Mutating a nanobody against a DUF302 domain-containing protein from Fusibacter

Target sequence: MNVNYKIQSHKSFEDTIEDLVESLKEQQFGVLWTFDLKGKLVEKGLDYDRQYTILEVCNPKQALDVLNTNHEAGFFLPCKIIVYEDHGDIYVGMPRPTSLIGLLGDSALISAAETVESSLKTAILKSCEVFNEKDLKHQ

Starting nanobody: EVQLVESGGGQVETGGSLRLSCQASGSTFSDLDNAWFRQRPGKEREFVATIDADTGIPTYGSSVKGRFTISRDNAKSTVYLQMNSLKPEDTAVYYCYALENNRQSWGQGTQVTVSS

The site combines a helical face of the target, from E114 to E129, with its N-terminal residues and nearby loops. At the start, binder D33 and D52 form salt bridges with target K121, binder F37, F47 and Y97 rest on target L125, and CDR3 lies along target N2 to I7. Numbering is sequential along each chain. All structures and outcomes here are computed rather than measured, so real binding may differ.

1. T to S at position 55 in CDR2, with L to N at position 99 in CDR3, makes predicted affinity rise sharply. Binder S55 keeps the contact with target E114. Binder L99 lay against target Y5 and I7, whereas the polar asparagine only grazes that strand. The framework contacts also change: binder F37 reaches target E129, binder R45 hydrogen bonds to the E129 backbone, and binder E44 meets target L136, while binder W106 leaves target V130 and F131. This rearrangement may explain the gain, though neither mutation can be credited alone. The mutant becomes the current lead.

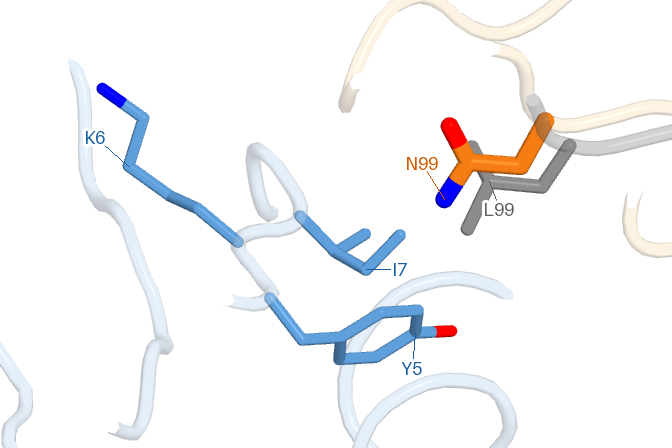
L to N at position 99 beside target Y5, K6 and I7, with the old side chain gray, the new one orange and target residues blue. Each close-up shows one of several predicted models, with close polar atoms joined by dashes; the text follows the consensus of the predictions, so the two can differ.

2. With A to G at position 53 and D to R at position 54, both in CDR2, the modelled interaction gets stronger. Position 53 has no stable target contact either way. Binder D54 formed a salt bridge with target R96 but also sat near the acidic target E117, while the arginine rests on target M1. Relief of that repulsion may outweigh losing both the bridge and a hydrogen bond from binder T59 to target T122. Both mutations carry forward.

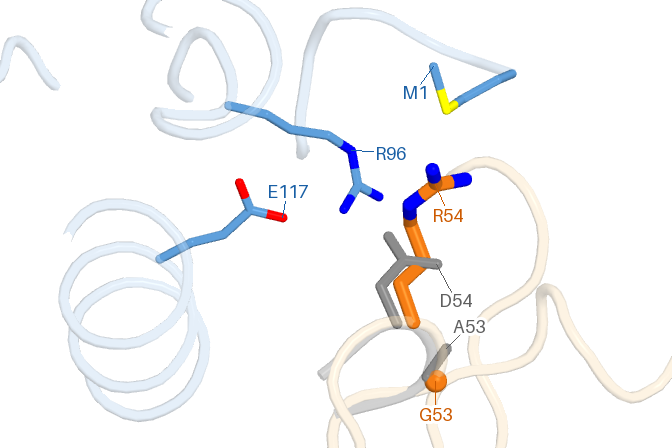
D to R at position 54 and A to G at position 53, with target M1, R96 and E117.

3. D to E at position 52 comes with R to Y at position 54, and predicted affinity falls. The longer acid keeps the salt bridge to target K121 and adds packing on target S118 and K121, but remains near target E117. The tyrosine gives up target M1 and only brushes target E114. Either the extra length or the lost arginine contact could be responsible. The current lead stays.

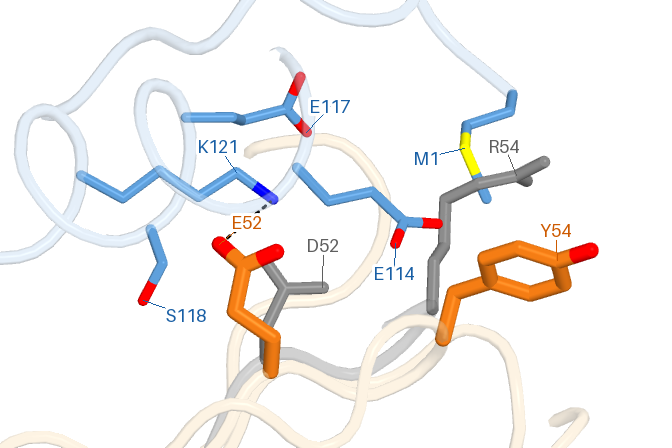
D to E at position 52 and R to Y at position 54, with target M1, E114, E117, S118 and K121.

4. F to L at position 29 in CDR1 and Q to E at position 104 in CDR3 raise predicted affinity. Neither residue at 29 has a lasting target contact. Binder E104 lies on target I7 as the glutamine did, and brings a negative charge near target E129, so the contacts do not explain the gain. This mutant becomes the current lead. In its model, binder R54 lies against target R96, despite their like charges, and hydrogen bonds to target T98.

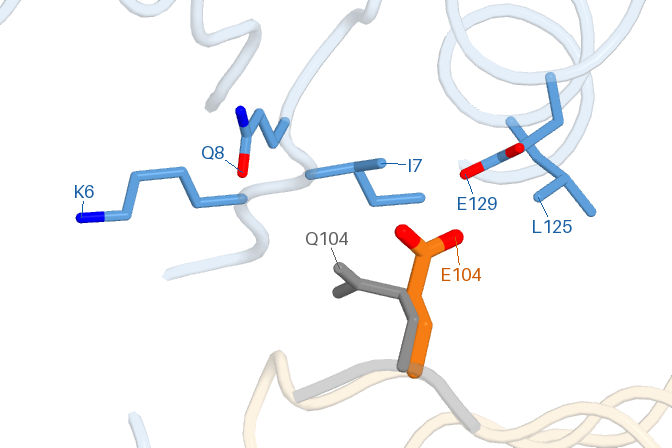
Q to E at position 104, with target I7, L125 and E129 among the residues drawn.

5. After D to E at position 33 in CDR1 and R to E at position 54, the modelled interaction gets weaker. Binder E33 packs and hydrogen bonds with target Y5, abandoning the aspartate's salt bridge to target K121. Binder E54 loses target R96 and T98 and finds no steady replacement. Both losses could matter, and position 33 shows that conserving a charge need not conserve its partner. Neither mutation is kept.

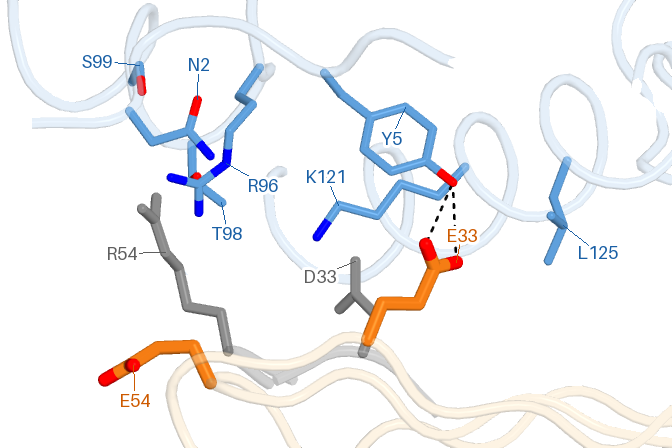
R to E at position 54 and D to E at position 33, with target Y5, R96, T98 and K121.

6. Y to L at position 97 and N to F at position 99, both in CDR3, make predicted affinity fall steeply. Binder residue 97 moves from target L125 to V130, while the phenylalanine settles on target I7 and L125. The pose shifts, and despite new contacts elsewhere, binder F37, E44 and R45 lose those gained in mutant 1. Added hydrophobic packing here may come at the expense of the framework's fit. The current lead stands.

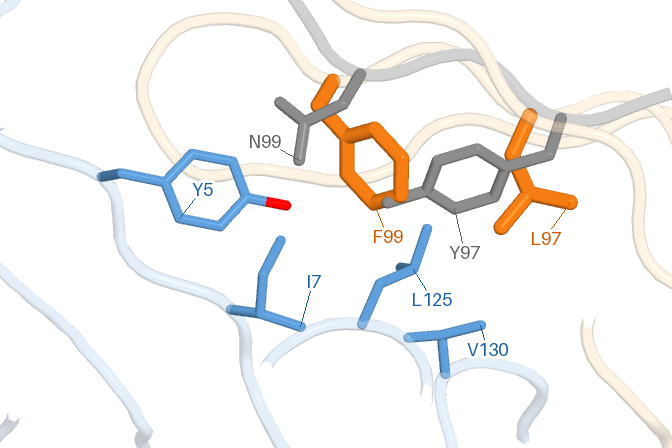
N to F at position 99 and Y to L at position 97, with target Y5, I7, L125 and V130.

7. With N to T at position 99 and N to R at position 101, the modelled interaction gets much weaker. The threonine sits against target I7, which binder E104 no longer contacts. Binder N101 made a backbone hydrogen bond to target N2, but the arginine hardly touches it. Binder F47 and T59 gain helix contacts, so a poorer fit of CDR3 along the target's N-terminus seems the likelier cause. The mutant is dropped.

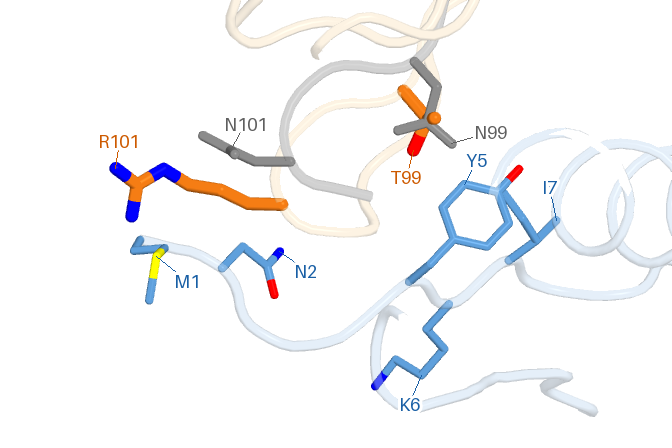
N to T at position 99 and N to R at position 101, with target N2, Y5 and I7.

8. D to Y at position 33 plus N to M at position 99 brings a large fall in predicted affinity. The nanobody cannot be placed reliably, so its new contacts are unknown. Tyrosine cannot replace the aspartate's salt bridge to target K121, and methionine puts a longer, nonpolar chain where asparagine skimmed target Y5 and I7. Either could contribute, and neither is retained.

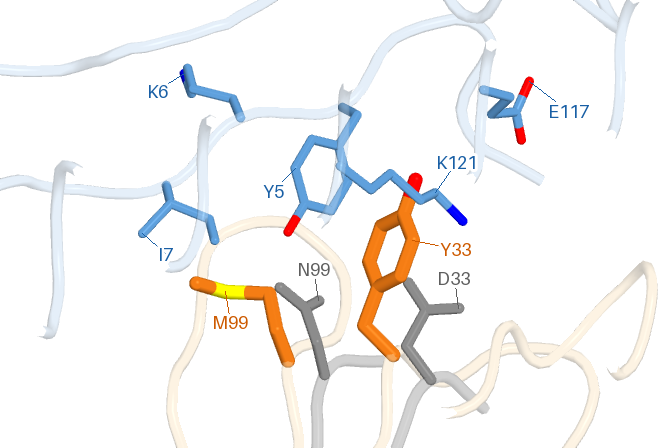
D to Y at position 33 and N to M at position 99, laid onto the earlier design's pose, with target Y5, I7 and K121.

9. A to Y at position 35 in CDR1 and D to V at position 52 leave the modelled interaction far weaker. Again the binding pose is uncertain. In the current lead, binder A35 just reaches target L125, so a ring might crowd that spot, while valine removes one of the acids paired with target K121. Both mutations are discarded.

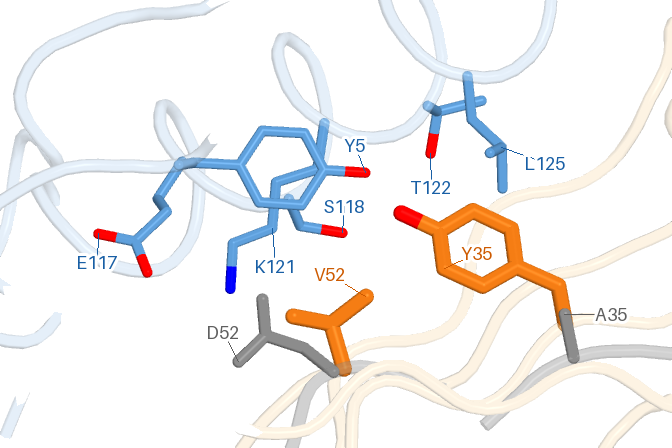
D to V at position 52 and A to Y at position 35, with target E117, K121 and L125.

10. For R to W at position 54 with I to K at position 57, both in CDR2, predicted affinity falls heavily. No dependable pose emerges. Tryptophan may be unable to reproduce the arginine's hydrogen bond to target T98. Lysine might seem to suit the acidic target E114, but it replaces an isoleucine that packed against both E114 and target S118. The current lead is unchanged.

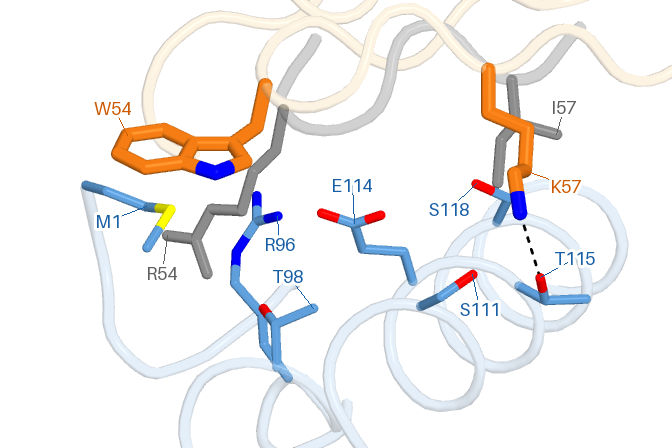
R to W at position 54 and I to K at position 57, with target R96, T98, E114 and S118.

11. R to Y at position 54, now with N to D at position 99, makes the modelled interaction much weaker. The tyrosine trades target R96 and T98 for E114. The aspartate touches target Y5 and I7 as lightly as asparagine did, but adds a charge with no evident partner. Binder E104 leaves target I7 and hydrogen bonds to target H10, and binder R45 loses its bond to the target E129 backbone. This pair is not carried forward.

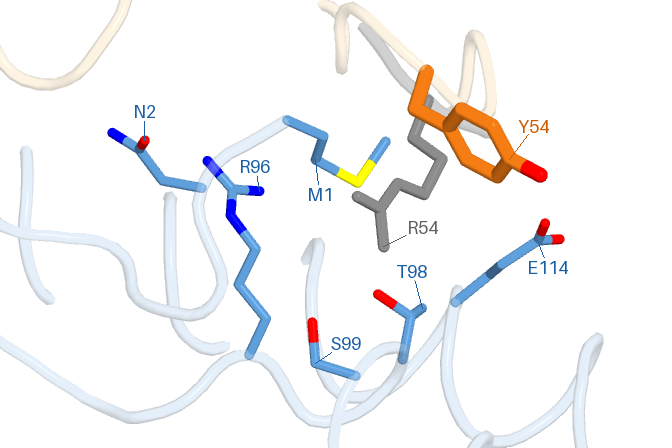
R to Y at position 54, with target R96, T98 and E114.

12. R to Y at position 54 is paired with N to Y at position 99, and predicted affinity falls sharply. Binder Y54 stays on target R96 without the bond to target T98. Binder Y99 lies along target Y5, K6 and I7 and hydrogen bonds to the K6 backbone. However, binder N101 loses its bond to target N2, binder N102 leaves target Y5, and binder R45 loses its bond to the target E129 backbone. These losses may outweigh the local gain. The current lead remains.

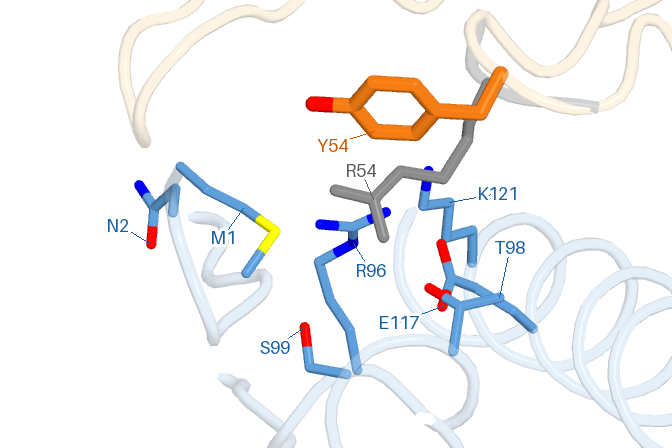
R to Y at position 54, with target R96, T98, E117 and K121.

13. S to T at position 55 and E to Q at position 104 restore two starting residues, and the modelled interaction gets far weaker. They still contact target E114 and I7, respectively, and the like-charge pairing with target E129 disappears, so the local contacts do not explain the drop. Elsewhere, binder N101 engages target N2 more closely, but binder F37 leaves target V130 and binder R45 again loses its bond to the target E129 backbone. The effect may be indirect, and neither reversion is kept.

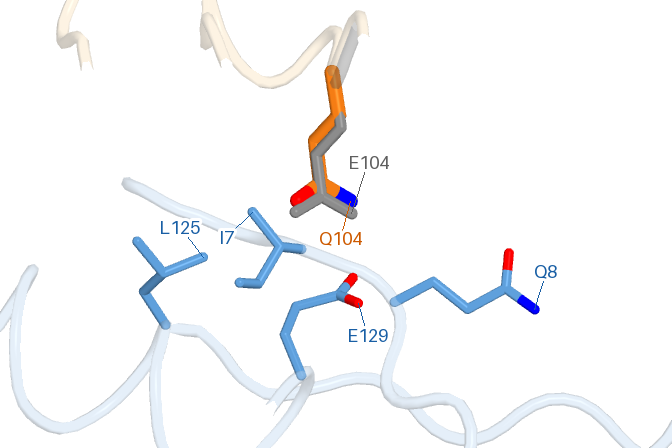
E to Q at position 104, with target I7, Q8, L125 and E129.

14. With A to L at position 35 and I to Q at position 57, predicted affinity falls a long way. The model gives no trustworthy placement. Leucine may be too large beside target L125, as suspected for tyrosine, and polar glutamine may pack less well than isoleucine on target E114 and S118. The mutant is set aside.

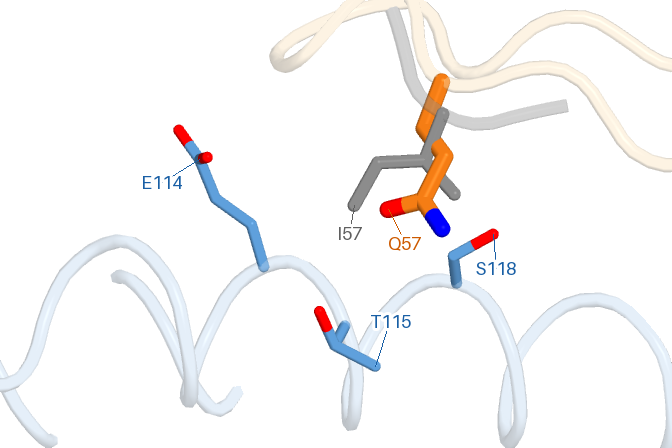
I to Q at position 57, with target E114, T115 and S118.

15. D to Y at position 33 and S to Y at position 55 greatly weaken the modelled interaction. The pose is unresolved, as with the other Y33 mutant. Losing the salt bridge to target K121 is a plausible shared cause, although a ring replacing serine beside target E114 could also interfere. Neither mutation is adopted.

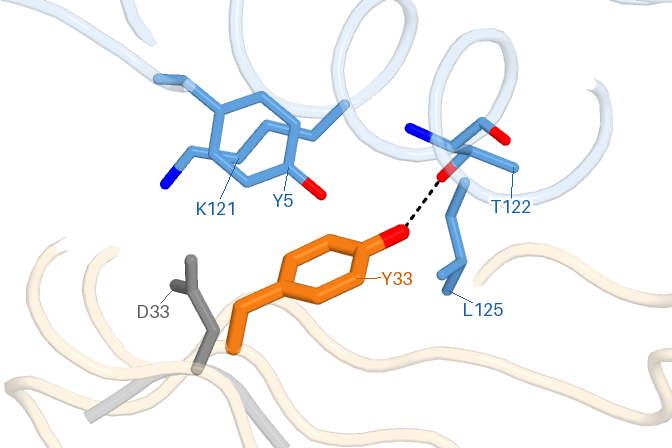
D to Y at position 33, with target Y5, K121, T122 and L125.

The best design is mutant 4, which carries L29, G53, R54, S55, N99 and E104. Its predicted affinity is far above that of the starting nanobody, and its interface is modelled with confidence.

Final sequence: EVQLVESGGGQVETGGSLRLSCQASGSTLSDLDNAWFRQRPGKEREFVATIDGRSGIPTYGSSVKGRFTISRDNAKSTVYLQMNSLKPEDTAVYYCYANENNRESWGQGTQVTVSS

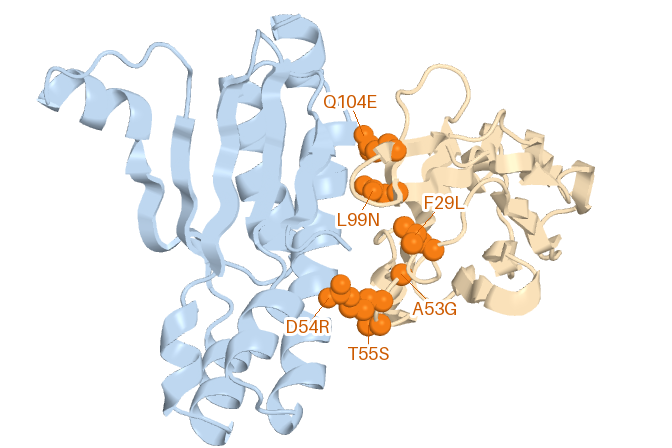
The whole final complex, with the target pale blue, the binder pale orange and side chains that differ from the start as orange spheres.

Since the mutations all came in pairs, what this target wants at any one position is an inference. The predictions favor short acids at binder positions 33 and 52 for target K121, and aromatics at 37 and 97 around target L125, with a small alanine at 35. In CDR2 they favor arginine at 54 reaching target T98, serine at 55 beside target E114, and isoleucine at 57 against the helix. In CDR3 they favor a lightly touching, neutral asparagine at 99, asparagines at 101 and 102 bonding to the target's N-terminal segment, and glutamate at 104 on target I7.

The predictions argue against lengthening or removing the two aspartates, enlarging position 35, or making position 99 bulky, branched or acidic. Watch the framework too: every mutant that loses the hydrogen bond from binder R45 to the target E129 backbone has much lower predicted affinity, even when it gains contacts elsewhere.